The target is a cyclic-phosphate processing receiver domain-containing protein, possibly just one domain of it. The site takes in the edge of a beta strand, the helix beside it and the nearby loops.

Target sequence: MNYKLFLDDERHPAEDGWVVARSSKEAIEIVTQRGMPQELALDHDLGFKVWGISGFGQSTEYDTSRTFVRWLIDELDAGRLKLPADFKYSVHSQNPVGSRWLLLTMADIVFQFQPV

The starting design is a 63-residue minibinder: RRRRRRIFEEVRRRLVRLYARLIKDDDDTLTVIYSVNSNGELYYKLENDDGEEYVVRVARLRR

Co-folded model of the target and the binder:
């Protein structure tokens, strides 16, 4: 069944009916299980992953939706995923460099892989 | 620039220019709808939070 995926580490979608992913890894897991969403809403910066307890040797890895988007390209290239008809995406990032990257990279994906 | 995918470079440059026009605040959302009209032409519709919109036609896309 069609679903909508909202990728953001902090915010909630304004409307009901979105599946929320809090990391690039979680988004990958959801799409692997359910296939490509009908609508995709993207933040760029997904925050640091944190191991351990705050103040006791914490280490972090910075997460962005670029990891998820690059994975999408690989899956689409391989034919393991397909874009649905009427696919729609939006970008809601406060990072202008990241927002621009997402806009252009997703536009290239849609251009390359649209159903014709 | 002899293939269908390389034609997208010019569309990409136009999208960059439109981004600067459509995003006025750091918090703005830019929504992109990709569609095909009845003539088989591909286009992007970009819309910001204020409801301003712009259409980029991909007339150079081959089928």

All structures and binding outcomes here are computed predictions, with no experiments behind them. Residues numbered 86 and up belong to the target, and lower numbers to the binder. Each variant builds on the working design, the best one so far.

The first variant is R12W/D28L/L30F/T31Q. R12 rests on L104, D28 grazes V91 and S93, L30 pairs its backbone with V91 and touches L103, and T31 lies against S90. With these swaps, the binder likely ranks below the starting design. No reliable binding pose emerges, perhaps because the larger side chains crowd the interface.

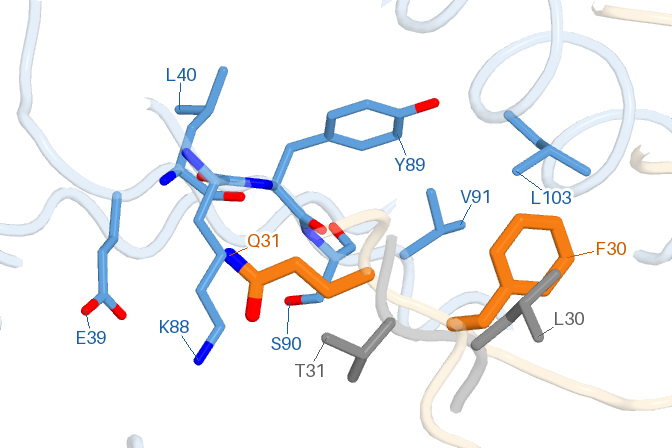
T31Q and L30F, laid onto the earlier pose near S90, V91 and L103, with old side chains gray, new ones orange and target residues blue. These views use one predicted model apiece and draw its polar contacts as dashes; the description keeps to bonds found in a majority of the models.

F8G/D28E/L30Y/I33A revisits positions 28 and 30, and changes helix residue F8, which covers A107, D108 and F111, and strand residue I33, which meets K88. Edited this way, the binder is expected to bind less strongly. Its placement is uncertain. Glycine removes a broad aromatic contact and tends to loosen helices, which may contribute.

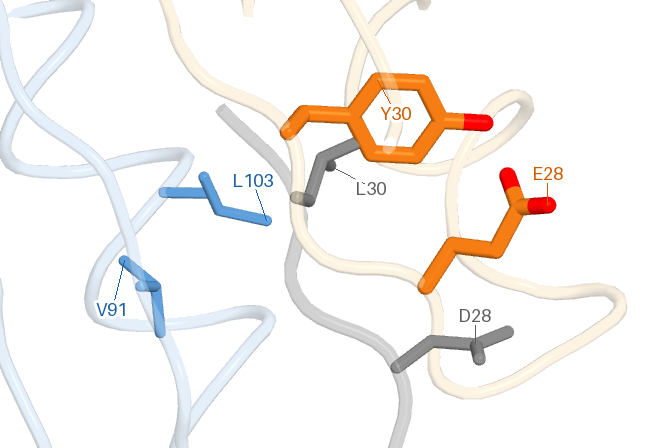
L30Y and D28E, with target residues V91 and L103.

D27E/T29S alters a loop where D27 hydrogen-bonds to Q94 and T29 touches H92. Carrying this pair, the binder is predicted to bind worse than the working design. Both swaps are chemically mild, and there is no dependable pose to explain the loss.

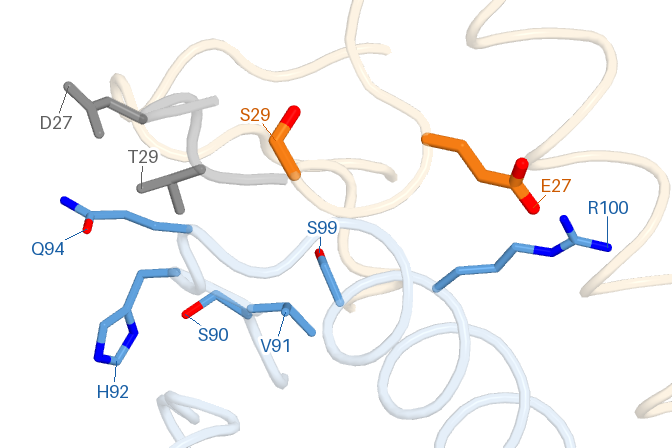
T29S and D27E, laid onto the earlier pose near target residues H92 and Q94.

F8R/L42F/L46T/L61Y changes two residues that touch F111, F8 and L61, plus two second-strand leucines with little or no target contact. The predicted call: worse. The binder finds no clear placement, possibly because charged arginine replaces a ring on a largely nonpolar patch.

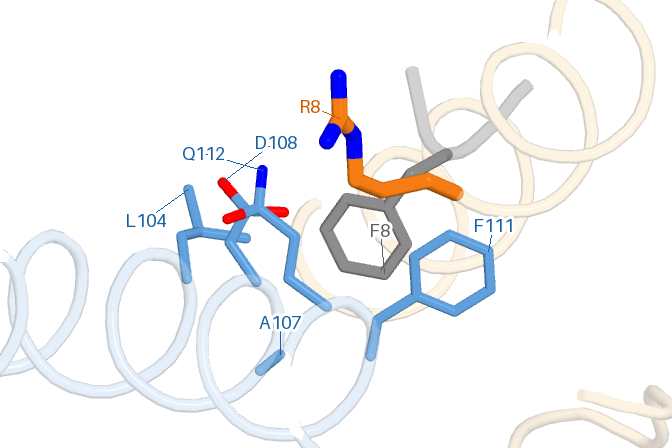
F8R, with target residues A107, D108 and F111.

D27G/I33Q replaces the aspartate bonded to Q94 and the isoleucine against K88. With these swaps, the binder likely ranks far above the starting design, and this becomes the working design. G27 makes a backbone-to-backbone hydrogen bond with S93, while Q33 still meets K88. Glycine's flexibility may let the loop extend the strand pairing, and glutamine may suit its charged neighbor, though neither swap is tested alone.

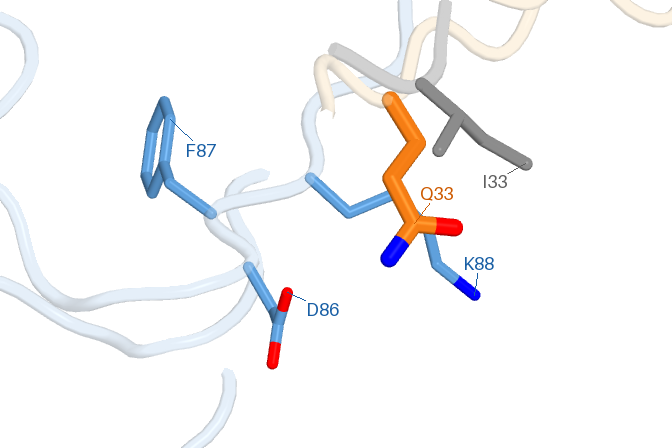
I33Q, with target residues D86, F87 and K88.

In R4A/T31E, the old arginine lies on F111 and hydrogen-bonds to its backbone, and the threonine touches K88 and S90. So edited, the binder is expected to bind much less strongly. No trustworthy pose remains. Alanine cannot match arginine's reach, and glutamate favors strands less than threonine does, so either could be responsible.

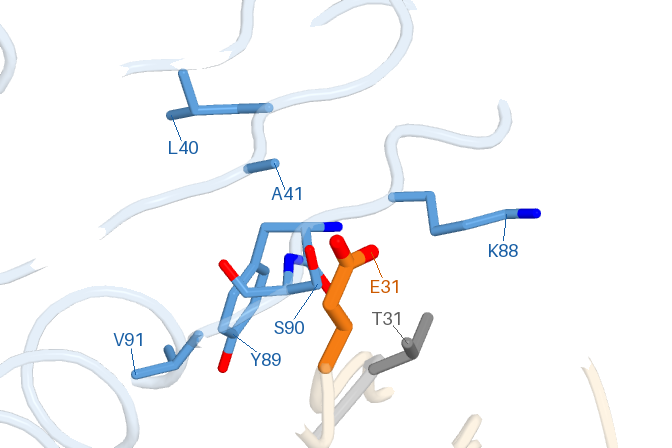
T31E, laid onto the earlier pose near target residues K88 and S90.

D26P/A59P puts prolines in two loops, where D26 touches Q94 and P96 and A59 has no lasting target contact. Carrying both, the binder is predicted to bind better, and they join the working design. P26 keeps only Q94, and P59 gains no partner. The contacts do not explain the gain, though stiffer loops might.

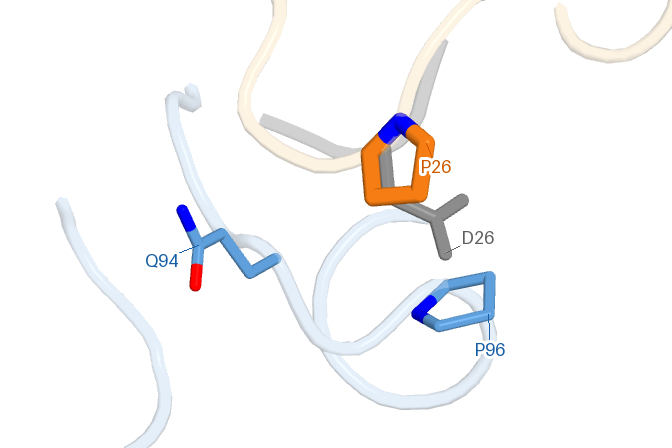
D26P, with target residues Q94 and P96.

V16E/P26I replaces a helix valine on L104 and the new proline beside Q94. The computed call: worse. E16 keeps L104 and forms a salt bridge with R100, and I26 still touches Q94, but the G27 bond to S93 disappears. Proline may have been holding the loop in shape for that bond.

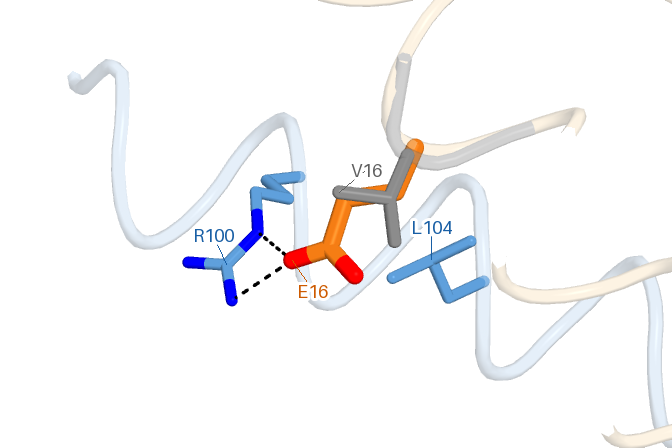
V16E, with target residues R100 and L104.

Next comes I7D/L15M/L30I/Q33M. I7 sits on F111, L15 on L104 and L30 on L103, while Q33 now only skims D86, F87 and K88. With these swaps, the binder likely ranks below the working design. M15 adds A107, M33 meets K88 and Y34 gains F87, but I30 loses L103, D7 hardly reaches F111 and R4 lets go of it. Poorer cover of L103 and F111 plausibly outweighs the additions.

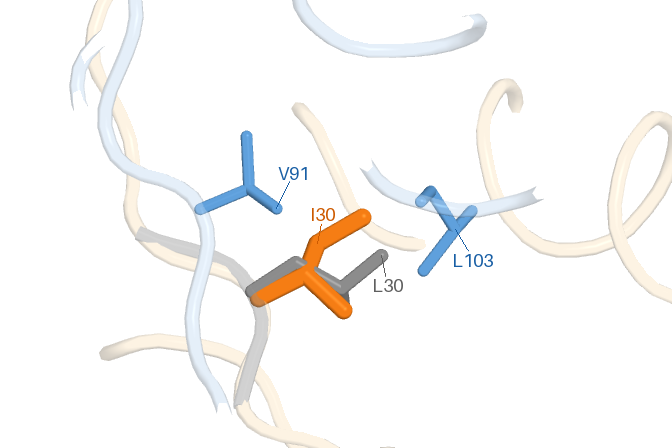
L30I, with target residues V91 and L103.

L15F/Y19W enlarges two helix residues, L15 on L104 and Y19 against S99, R100 and L103. With this change made, the binder is expected to bind much less strongly. F15 adds L103 and A107, W19 trades S99 for P96, and Y44 gains a hydrogen bond to the F111 backbone. Those contacts do not account for the drop, but the bigger rings may strain the fit between the helices.

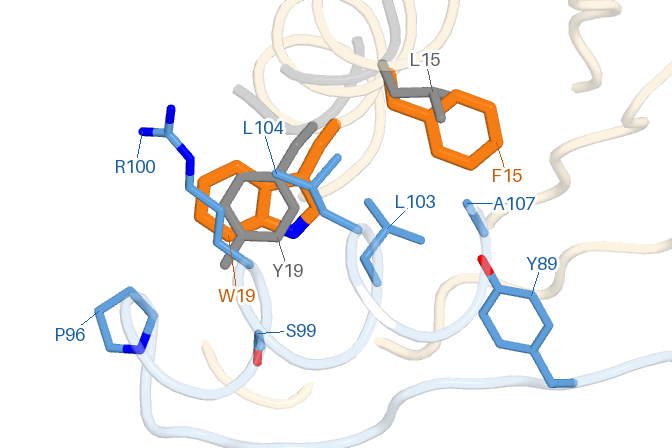
Y19W and L15F, with target residues P96, R100, L103, L104 and A107.

L15I/D28N/T31S/V32D alters the leucine on L104, an aspartate brushing V91 and H92, the threonine on K88 and S90, and V32, which pairs with and leans on Y89. Carrying these, the binder is predicted to bind far worse. It has no settled pose. V32D is a natural suspect, since it puts a charged, poor strand former in the paired strand.

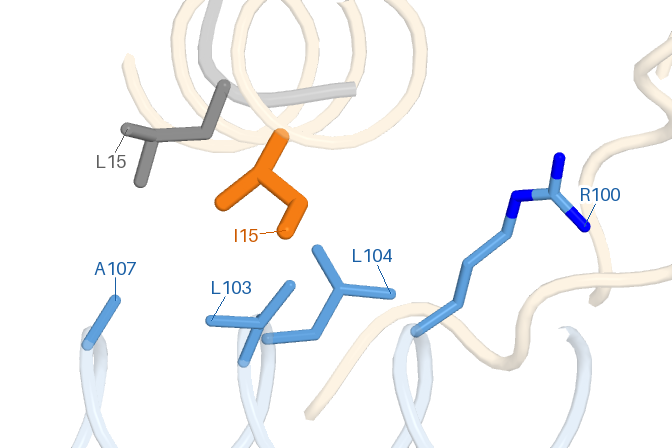
L15I, with target residues L103, L104 and A107.

F8Y/L15K/Y19F/P26K changes three residues lining the target helix from S99 to F111, plus the proline beside Q94. The predicted call: far worse. The binder cannot be placed with confidence. Lysine against nonpolar L104 seems costly, although the other swaps may share the blame.

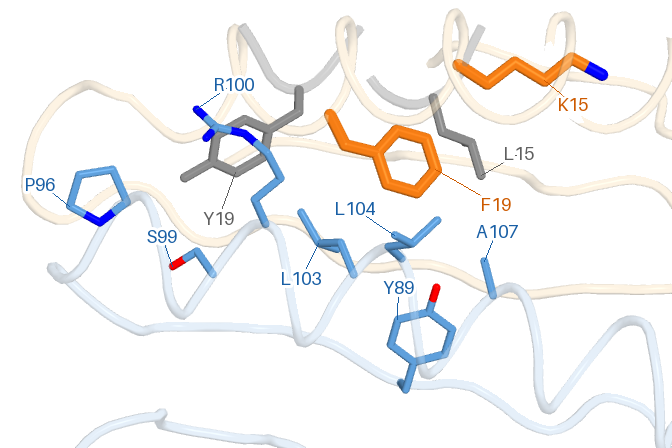
Y19F and L15K, with target residues S99, R100, L103 and L104.

In R12S/S35R/V36P/Y44F, R12 touches L104, S35 and V36 have no stable partners, and Y44 rests on A107 and V110, hydrogen-bonding to the A107 backbone. With these swaps, the binder likely ranks above the working design, and all four carry forward. P36 and Y34 now reach V116, which R35 grazes, and F44 keeps its packing without the hydrogen bond. S12 mostly releases L104, and Y19 leaves R100. R4 trades its bond to the F111 backbone for a salt bridge with D108, and Q33 bonds to the D86 backbone. The nonpolar cluster around V116 and the new polar links may together explain the gain.

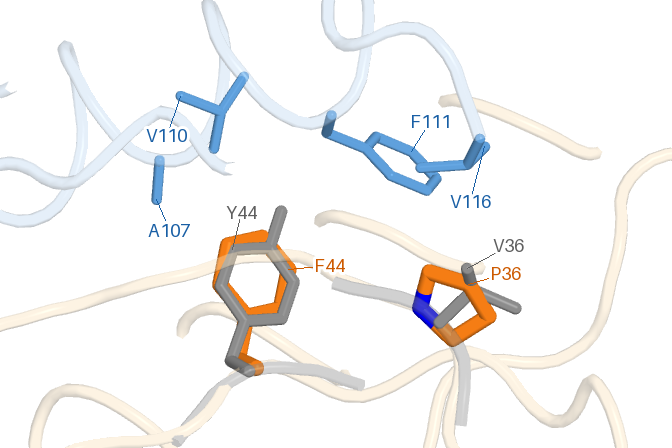
Y44F and V36P, with target residues A107, V110, F111 and V116.

F8Y/Q33L/Y34I/L42V changes F8 on the target helix, Q33 at D86, L42 on V116, and Y34, which spans V110, F111, Q114 and V116. Edited this way, the binder is expected to bind much less strongly. Y8 keeps only F111, L33 loses the hydrogen bond, and positions 34, 36 and 42 all leave V116. A salt bridge forms between R35 and D86 as the one at R4 breaks. The smaller side chains at 34 and 42 probably cannot hold the V116 cluster together.

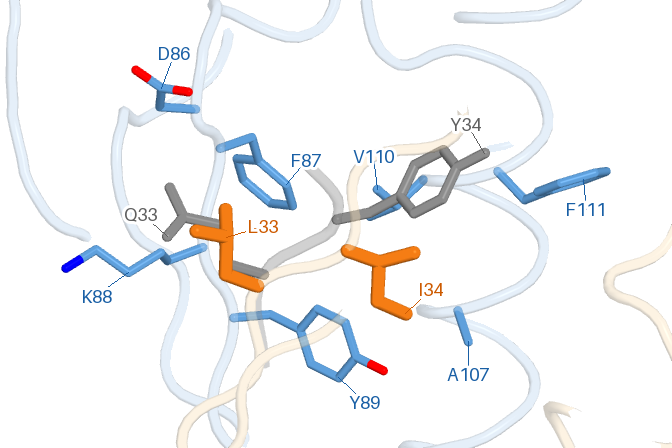
Y34I and Q33L, with target residues D86, K88, A107 and V110.

G27D/Y43V restores aspartate where glycine bonds to S93, and changes a tyrosine with no regular target contact. Carrying this pair, the binder is predicted to bind far worse. The pose shifts: D27 has no steady partner, Y19 moves from S99 and L103 to P96, and R4 loses its salt bridge. This supports a role for glycine at 27, though Y43V could also affect the fold.

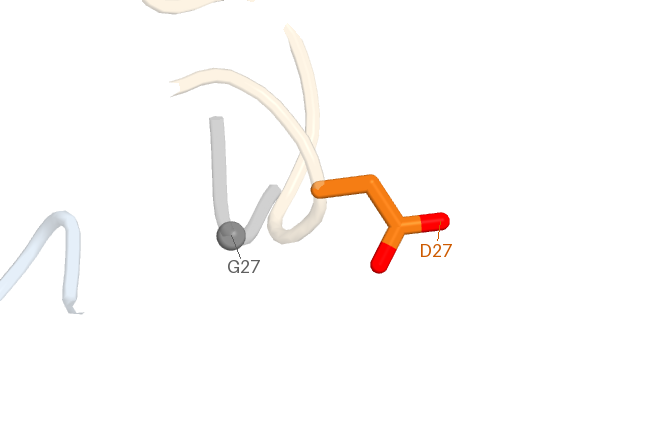
G27D, with the old binder laid onto the new pose and no target residue close enough to draw.

R35K/V58Y replaces an arginine that skims V116 and a loop valine against F111. The computed call: far worse. Neither new residue stays on the target, Y34 and L42 lose V116, and R4 returns from its salt bridge to the F111 backbone. Tyrosine may be too large for the valine's niche.

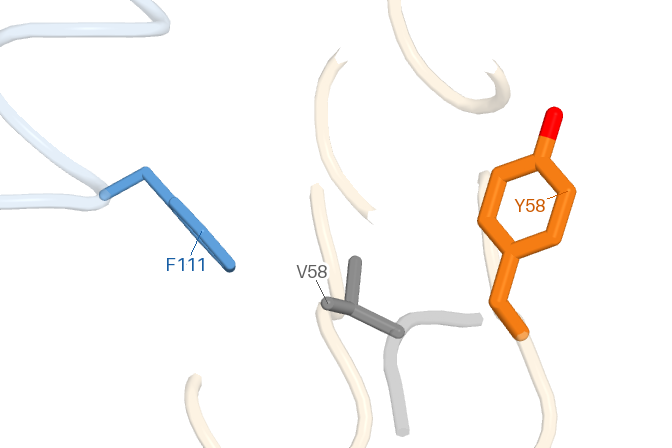
V58Y, with target residue F111.

Y34F/F44I removes the hydroxyl from the tyrosine spanning V110 to V116, and the ring lying on A107 and V110. With these swaps, the binder likely ranks far below the working design. F34 gains A107 but loses Q114 and V116, I44 makes no lasting contact, and P36 and L42 leave V116. L42 picks up F111 as I7 loses it. F34 may be sliding into the space F44 vacated, undoing the cluster.

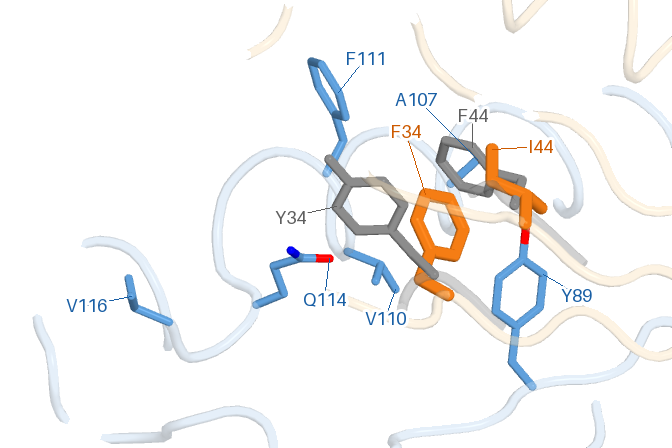
Y34F and F44I, with target residues A107, V110, F111, Q114 and V116.

The best design overall carries R12S/D26P/D27G/I33Q/S35R/V36P/Y44F/A59P. It is predicted to bind far better than the start, with a confidently modelled interface.

Final sequence: RRRRRRIFEEVSRRLVRLYARLIKDPGDTLTVQYRPNSNGELYFKLENDDGEEYVVRVPRLRR

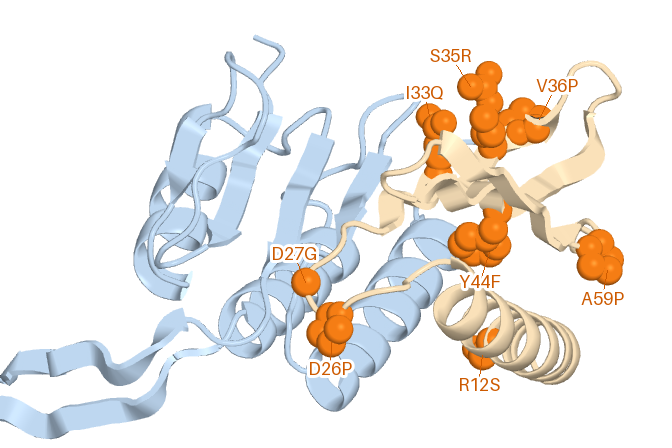
The final complex, with the target pale blue, the binder pale orange and side chains that differ from the start as orange spheres.

The predictions favor a binder that pairs with the target's strand while covering its helix. Binder residues G27, L30 and V32 make backbone bonds to target residues S93, V91 and Y89. That stretch does best with proline and glycine at 26 and 27, leucine at 30 to reach L103, strand-friendly threonine and valine at 31 and 32, and glutamine at 33 to bond with D86.

Along the target helix, they favor arginine at binder position 4 for D108, nonpolar I7, F8 and V58 around F111, moderately sized L15 and V16 on L104, and Y19 on S99 and L103. Rings at 34 and 44 cover V110, while Y34, P36 and L42 gather around V116.

Because the swaps came in groups, these preferences remain inferences. The predictions argue against charges at the nonpolar contacts, extra bulk at 15, 19, 30 or 58, smaller side chains at 34, 42 or 44, and an acidic residue at 27. They also give little reason to trade an established contact for a new one elsewhere.